# Nanobody mutations against a DUF2249 domain-containing protein from Myxococcia

Target sequence: MELDIRIVPPREKHPAIFRTFDALGAGEAFTLINDHDPFPLRRQFEATRPGQFQWTYVEVGPVVWRVLIAKSAA

Starting nanobody, numbered sequentially: QVQLQESGGGLVQAGGSLRLSCAASGGTFSINIMGWFRQAPGKEREFVAASFWRVGFTYYADSVRGRFTISRDNAKNTVYLEMNSLKPEDTAVYYCAATTSPYIRSLSAESFDFWGQGTQVTVSS

Here is the predicted structure of the unmutated complex.
């Protein structure tokens, strides 16, 4: 499952990302697609959902970033 | 600690197929990603394919996508690399690798903590 936030209006990006993550079951994942490094978003995941996610850069720019974001299995 | 053992390398003609195996033992509950790298003479190790053990996701380097398939046998803690339509440029030592980290900055050798001994794959024309 992919979530391409390059086409999402700025104020809707974070709500869409966190809704997608929160709707995942344990062990499920989505690929976030962005036009820049989503490092600030990773910091928000660390702050609000510590220990609950996995984060893997599968494509690292410079034009397209793809990050696999997984909900940890319970 | 995680230990990895590869098998299945050898000599094969161009256009042929080969299947590599990598069995994991010791601390396997902690494995997050297990996959394959390769190193041709005079080159750095390059990513080939990865199996994400905690989710149903696989990822491939562009150079092998559509020709190679990574799969896993959950009961045996083993990953396989099925290599089809082999080319001379696939000639390399193939390494199995694993990481337990939930946070990976890139699919590069630096992100993997545990390595097998390597198995030679030679593709002749």
């Amino acid at each position: 499952m992919e979530l391409d936030i390059r086409i999402v209006p700025p104020r809707e990006k974070h709500p869409a990302i966190f809704r997608t993550f929160d709707a995942l079951g344990a062990g499920e994942a989505f690929t976030l697609i962005n036009d820049h490094d989503p490092f600030p978003l990773r910091r928000q995941f660390e702050a609000t959902r510590p220990g609950q996610f996995q984060w893997t850069y599968v494509e690292v720019g410079p034009v397209v970033w793809r990050v696999l974001i997984a909900k940890s299995a319970a | 600690q995680v230990q990895l053992q590869e098998s299945g390398g050898g000599l094969v003609q161009a256009g042929g197929s080969l299947r590599l195996s990598c069995a994991a033992s010791g601390g396997t509950f902690s494995i997050n990603i297990m996959g394959w790298f390769r190193q041709a003479p005079g080159k750095e190790r390059e990513f080939v394919a990865a199996s994400f053990w905690r989710v149903g996701f696989t990822y491939y380097a562009d150079s092998v996508r559509g020709r190679f398939t990574i799969s896993r046998d959950n009961a045996k803690n083993t990953v396989y690399l099925e290599m089809n339509s082999l080319k001379p440029e696939d000639t390399a030592v193939y390494y199995c690798a694993a990481t337990t980290s939930p946070y990976i900055r890139s699919l590069s050798a630096e992100s993997f903590d545990f390595w097998g001994q390597g198995t030679q794959v030679t593709v002749s024309s």

All structures were modelled, and each mutation's effect was inferred from predictions of the interface rather than measured.

## Tryptophan in place of Phe52, arginine in place of Pro102

In the starting nanobody, the first reference, CDR2's Phe52 packed against target Thr56 and Leu68, while CDR3's Pro102 formed a backbone hydrogen bond with target Trp55. The candidate was a better predicted binder and became the reference. The larger tryptophan added a hydrogen bond to target Thr56 and reached Val58; arginine kept the backbone bond and packed against target Gln54. Either could have contributed.

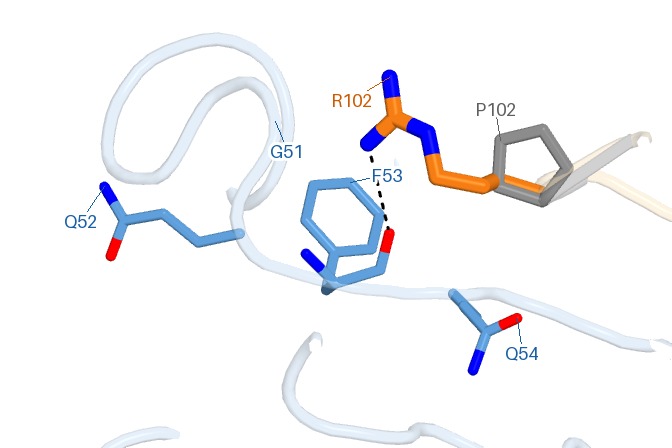
Arginine (orange) in place of Pro102 (gray), with target Gly51, Gln52, Phe53 and Gln54 (blue). The close-ups each come from a single predicted structure, whose polar contacts are dashed; the text goes by what most predictions agree on, which may be fewer bonds.

## Arginine in place of Tyr103, valine of Ile104, proline of Arg105, threonine of Ser106

In CDR3, Tyr103 rested on target Arg42, Trp55 and Tyr57, and Ile104 paired its backbone with the latter two. Arg105 hydrogen-bonded to target Tyr57, which Ser106 grazed. Together, the mutations were expected to reduce affinity sharply. No reliable complex emerged; proline may have distorted the paired segment, or arginine been repelled by target Arg42.

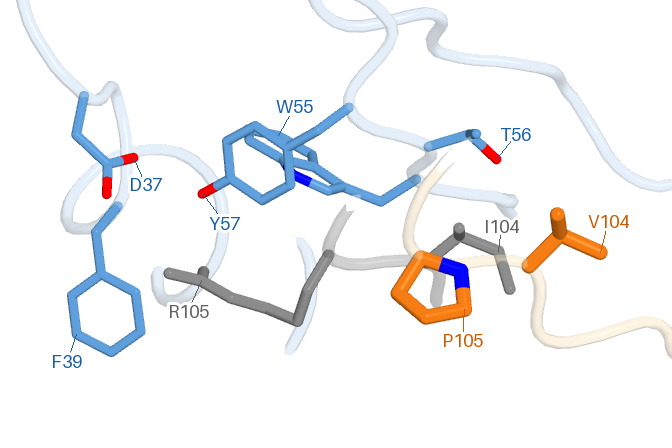
Valine in place of Ile104 and proline of Arg105, with target Trp55, Thr56 and Tyr57.

## Glutamine in place of Val55, serine of Tyr59

In CDR2, Val55 touched target Gly27, while Tyr59 lay against target Val58 and hydrogen-bonded to its backbone. This candidate was a much poorer predicted binder. Its placement was uncertain, but both mutations exchanged a packing group for a more polar one.

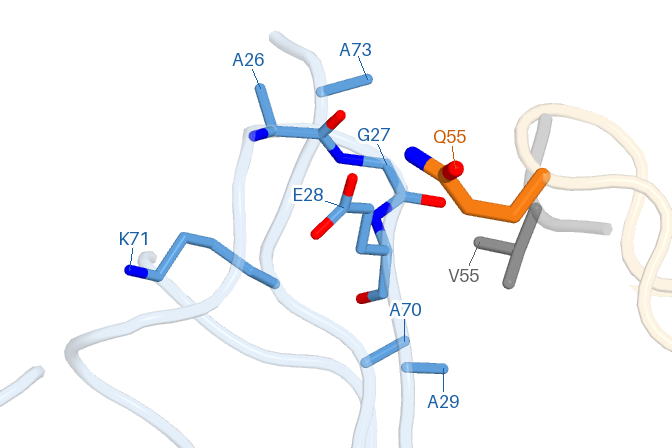
Glutamine in place of Val55, overlaid on the reference pose, with target Gly27, Glu28 and Ala29.

## Serine in place of Tyr59, aspartate of Ser106

Tyr59 covered target Val58, whereas Ser106 only brushed target Tyr57 and Val60. Predicted affinity fell steeply, and no dependable pose was found. Serine at 59, shared with the previous candidate, suggested that the ring mattered, although it was never removed alone.

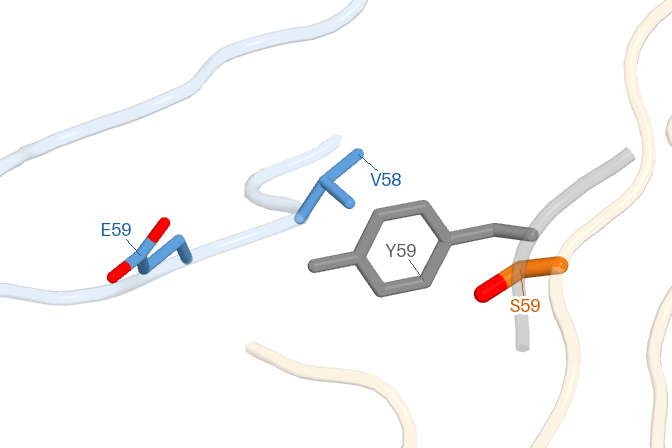
Serine in place of Tyr59, with target Val58 and Glu59.

## Alanine in place of Ile104

Ile104 packed on target Thr56 between its backbone bonds to target Trp55 and Tyr57. Shortening it was expected to enhance affinity, and the mutation was carried forward. Alanine preserved these contacts, suggesting that the main chain mattered most here. The nanobody's Tyr59 lost its hydrogen bond, and the contacts left the gain unexplained.

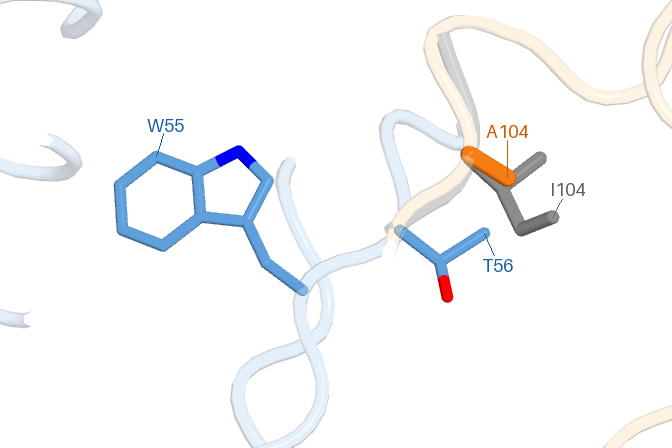
Alanine in place of Ile104, with target Trp55 and Thr56.

## Histidine in place of Phe57, lysine of Tyr59

These CDR2 rings lay against target Leu68 and Val58, respectively. The result was a far poorer predicted binder, with no settled pose. Lysine's charge may have suited the hydrophobic valine badly, though histidine's share could not be separated.

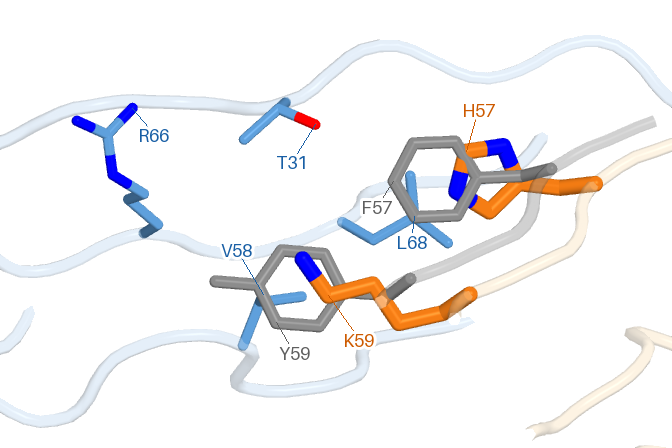
Histidine in place of Phe57 and lysine of Tyr59, with target Val58, Arg66 and Leu68.

## Leucine in place of Arg102, threonine of Ala104, lysine of Ser106, proline of Ala109

Arg102 and Ala104 supplied backbone bonds to target Trp55 and Tyr57, and Arg102 also touched target Gln54. Ser106 made slight contact and Ala109 none that persisted. A large reduction in affinity was expected. Without a credible complex, no single cause could be identified.

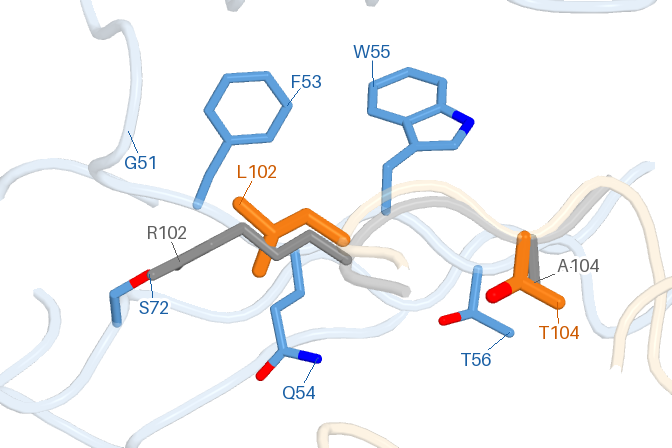
Leucine in place of Arg102 and threonine of Ala104, with target Gln54, Trp55 and Thr56.

## Isoleucine in place of both Arg105 and Leu107

Arg105 now only skimmed target Tyr57 and Val60, while Leu107 packed against target Val58. The candidate proved a much poorer predicted binder and could not be placed reliably. Branching close to the backbone may have disfavored this particular CDR3 conformation.

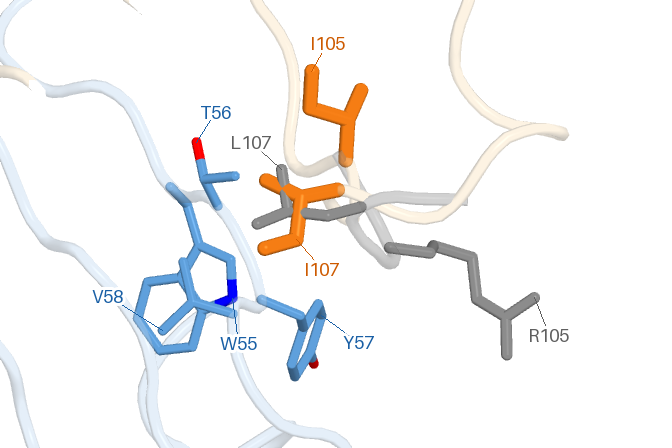
Isoleucine in place of Arg105 and Leu107, with target Thr56, Tyr57 and Val58.

## Methionine in place of Asn32, aspartate of Arg54, arginine of Val55, methionine of Leu107

CDR1's Asn32 touched target Gln54, and Leu107 touched target Val58. Val55 sat on target Gly27, which Arg54 grazed. These mutations were expected to reduce affinity greatly. The pose was unresolved; as with glutamine earlier, a long polar residue at 55 may have fitted poorly.

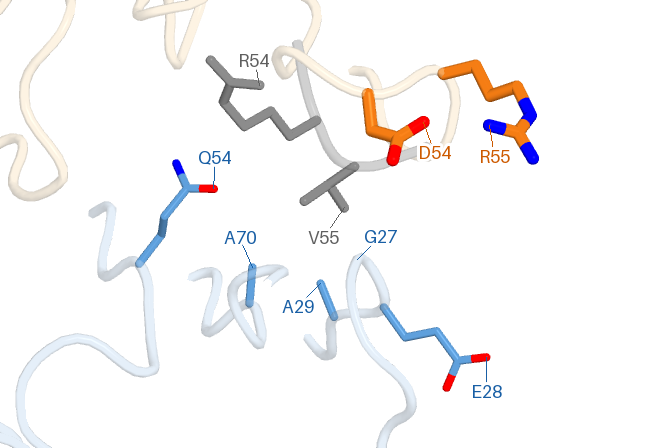
Aspartate in place of Arg54 and arginine of Val55, overlaid on the reference pose, with target Gly27, Glu28 and Ala29.

## Serine in place of Phe29, phenylalanine of Trp52, leucine of Arg102, isoleucine of Ala104

Phe29 in CDR1 had no lasting contact, Trp52 engaged target Thr56, Val58 and Leu68, and Arg102 and Ala104 paired with the target strand. This combination made a far poorer predicted binder. The pairing survived and Asn32 gained a hydrogen bond to target Gln54, but phenylalanine lacked the bond to target Thr56 and the Val58 contact. Such modest changes hardly explained the drop.

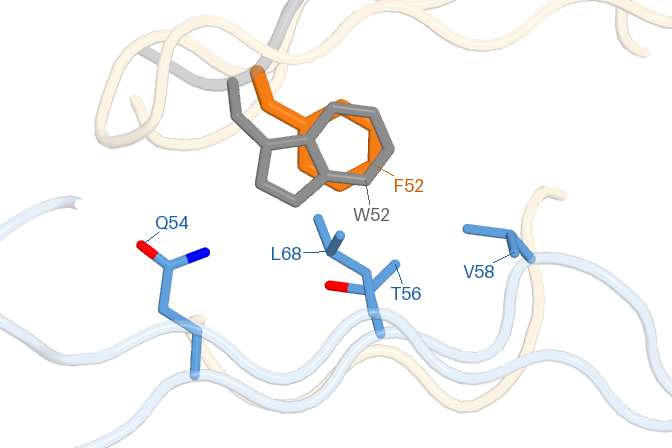
Phenylalanine in place of Trp52, with target Thr56, Val58 and Leu68.

## Phenylalanine in place of Trp52, serine of Leu107

Both original residues packed against target Val58. Affinity was expected to fall substantially, and the model gave no trustworthy pose. Shrinking both together may have left that valine too exposed.

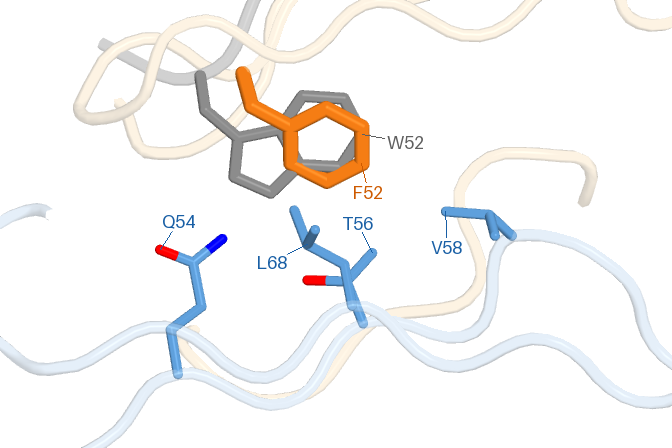
Phenylalanine in place of Trp52, with target Gln54, Thr56, Val58 and Leu68.

## Serine in place of Asn32, asparagine of Arg54, arginine of Ser101, isoleucine of Ala104

Asn32 touched target Gln54, Arg54 brushed target Gly27, and Ala104 paired with the target strand; CDR3's Ser101 had no steady partner. A better predicted binder resulted and became the reference. Ser32 made lighter contact, Arg101 found no partner, and the others behaved as before, so the contacts offered no explanation.

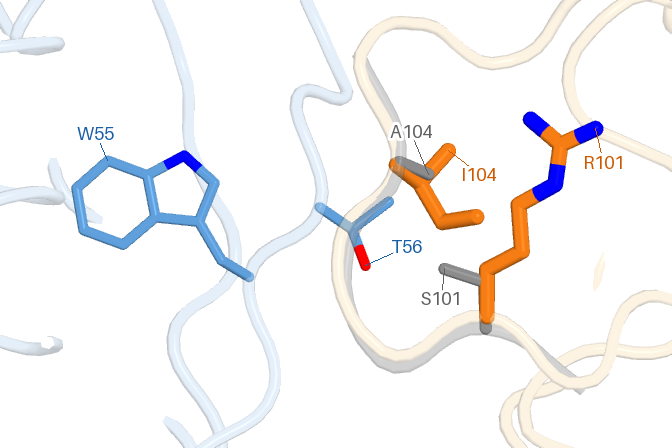
Arginine in place of Ser101 and isoleucine of Ala104, with target Trp55 and Thr56.

## Leucine in place of Ser106, arginine of Leu107

Ser106 lay at the fringe of target Tyr57 and Val60, with Leu107 against target Val58. The pair was expected to enhance affinity and was retained. Leu106 packed on target Thr56 and Val58 and formed a backbone bond with target Tyr57, while Arg107 hydrogen-bonded to the backbone of target Val58. The nanobody's Ile33 reached target Thr56, and its Tyr103 shifted from target Tyr57 toward Glu46 and Phe53. Leucine apparently took over the hydrophobic role while extending the strand pairing.

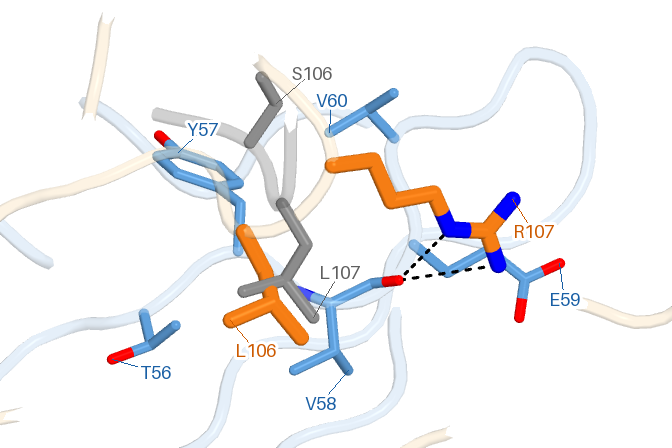
Leucine in place of Ser106 and arginine of Leu107, with target Thr56, Tyr57 and Val58.

## Phenylalanine in place of Ser32, valine of Ile33, asparagine of Phe57, isoleucine of Arg105

Ser32 grazed target Gln54, while Ile33, Phe57 and Arg105 packed on target Thr56, Leu68 and Tyr57, respectively. This candidate was a better predicted binder and replaced the reference. Phe32 packed against target Gln54, which also gained a hydrogen bond from the backbone of Arg101; this closer engagement may have helped. Val33 loosened its contact, while Asn57 and Ile105 kept theirs. Isoleucine at 105 was therefore acceptable in this setting.

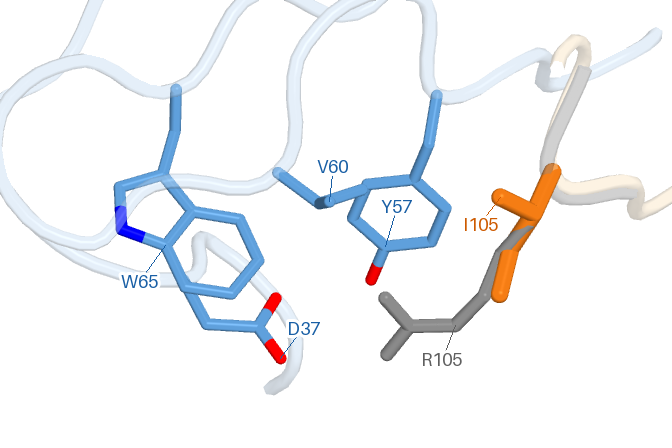
Isoleucine in place of Arg105, with target Tyr57, Val60 and Trp65.

## Phenylalanine in place of Trp52

Trp52 spanned target Thr56, Val58 and Leu68. Made alone, this mutation left predicted affinity essentially unchanged, and the reference stood. Phenylalanine lost the target Val58 contact, and Arg101 its hydrogen bond. The smaller ring perhaps sufficed because Leu106 now also covered that valine.

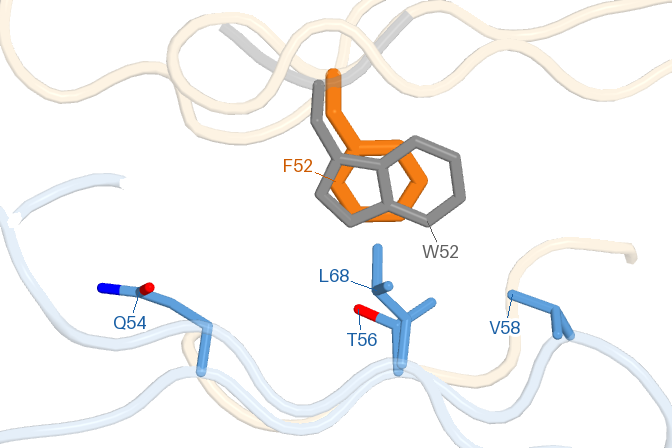
Phenylalanine alone in place of Trp52, with target Thr56, Val58 and Leu68.

## Glutamate in place of Tyr103

Tyr103 nestled among target Arg42, Glu46, Phe53 and Trp55. The candidate was a comparable predicted binder and was not adopted. Glutamate formed a salt bridge with target Arg42, but reduced packing and the nearby negative charge of target Glu46 plausibly cancelled that benefit.

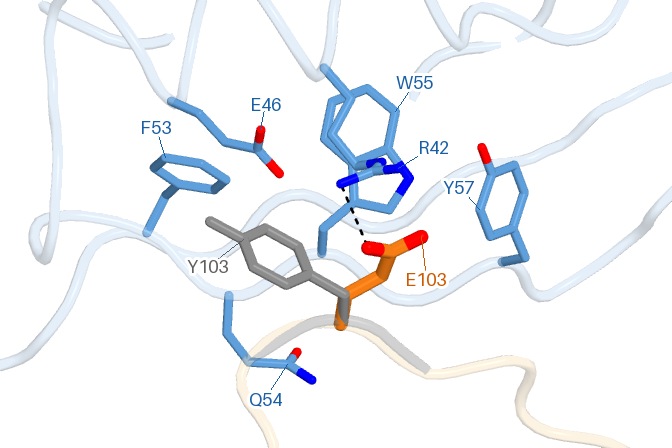
Glutamate in place of Tyr103, with target Arg42, Glu46, Phe53 and Trp55.

## Tyrosine in place of Arg101, phenylalanine of Ile105

Arg101's backbone hydrogen-bonded to target Gln54, and Ile105 lay against target Tyr57. The two rings were expected to reduce affinity markedly and were discarded. No convincing pose remained; either rigid side chain may have crowded CDR3.

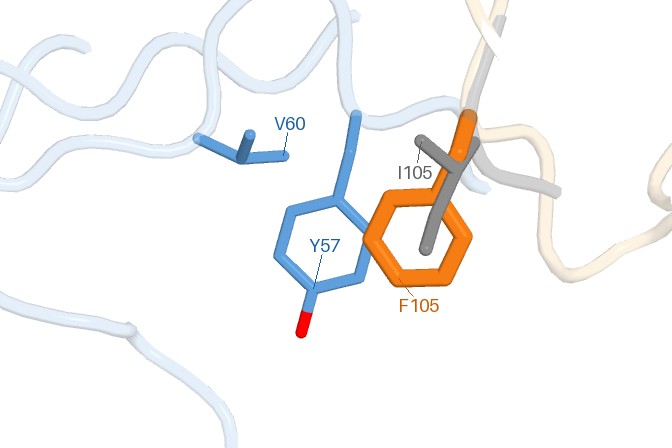
Phenylalanine in place of Ile105, overlaid on the reference pose, with target Tyr57 and Val60.

## The resulting design and the target's preferences

The best design was the candidate that introduced Phe32, Val33, Asn57 and Ile105. It was a far better predicted binder than the starting nanobody, with a confidently modelled interface.

Final sequence: QVQLQESGGGLVQAGGSLRLSCAASGGTFSIFVMGWFRQAPGKEREFVAASWWNVGNTYYADSVRGRFTISRDNAKNTVYLEMNSLKPEDTAVYYCAATTRRYIILRSAESFDFWGQGTQVTVSS

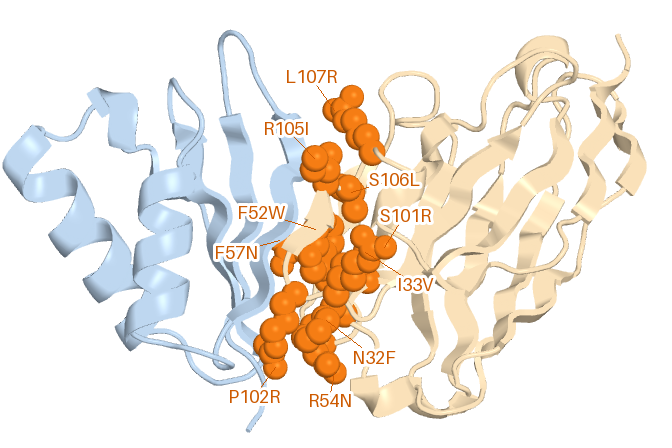
The final complex, with the target pale blue, the nanobody pale orange and side chains differing from the start as orange spheres.

The predictions favored pairing the backbone of nanobody residues 102, 104 and 106 with the target strand at Trp55 and Tyr57. Position 104 accepted alanine or isoleucine, and leucine at 106 covered target Thr56 and Val58. Arg102 in the final model also hydrogen-bonded to target Ser72 and the backbones of target Gly51 and Phe53, while position 103 accepted tyrosine or glutamate beside target Arg42.

Around this core, the models favored an aromatic residue at 52 over target Thr56 and Leu68, tyrosine at 59 against target Val58, and compact valine at 55 against target Gly27 to Ala29. Phe32 and Ile105 fitted against target Gln54 and Tyr57. The changes to avoid, on evidence from combined mutations only, were loss of Tyr59, long polar residues at 55, leucine at 102, and proline or phenylalanine at 105.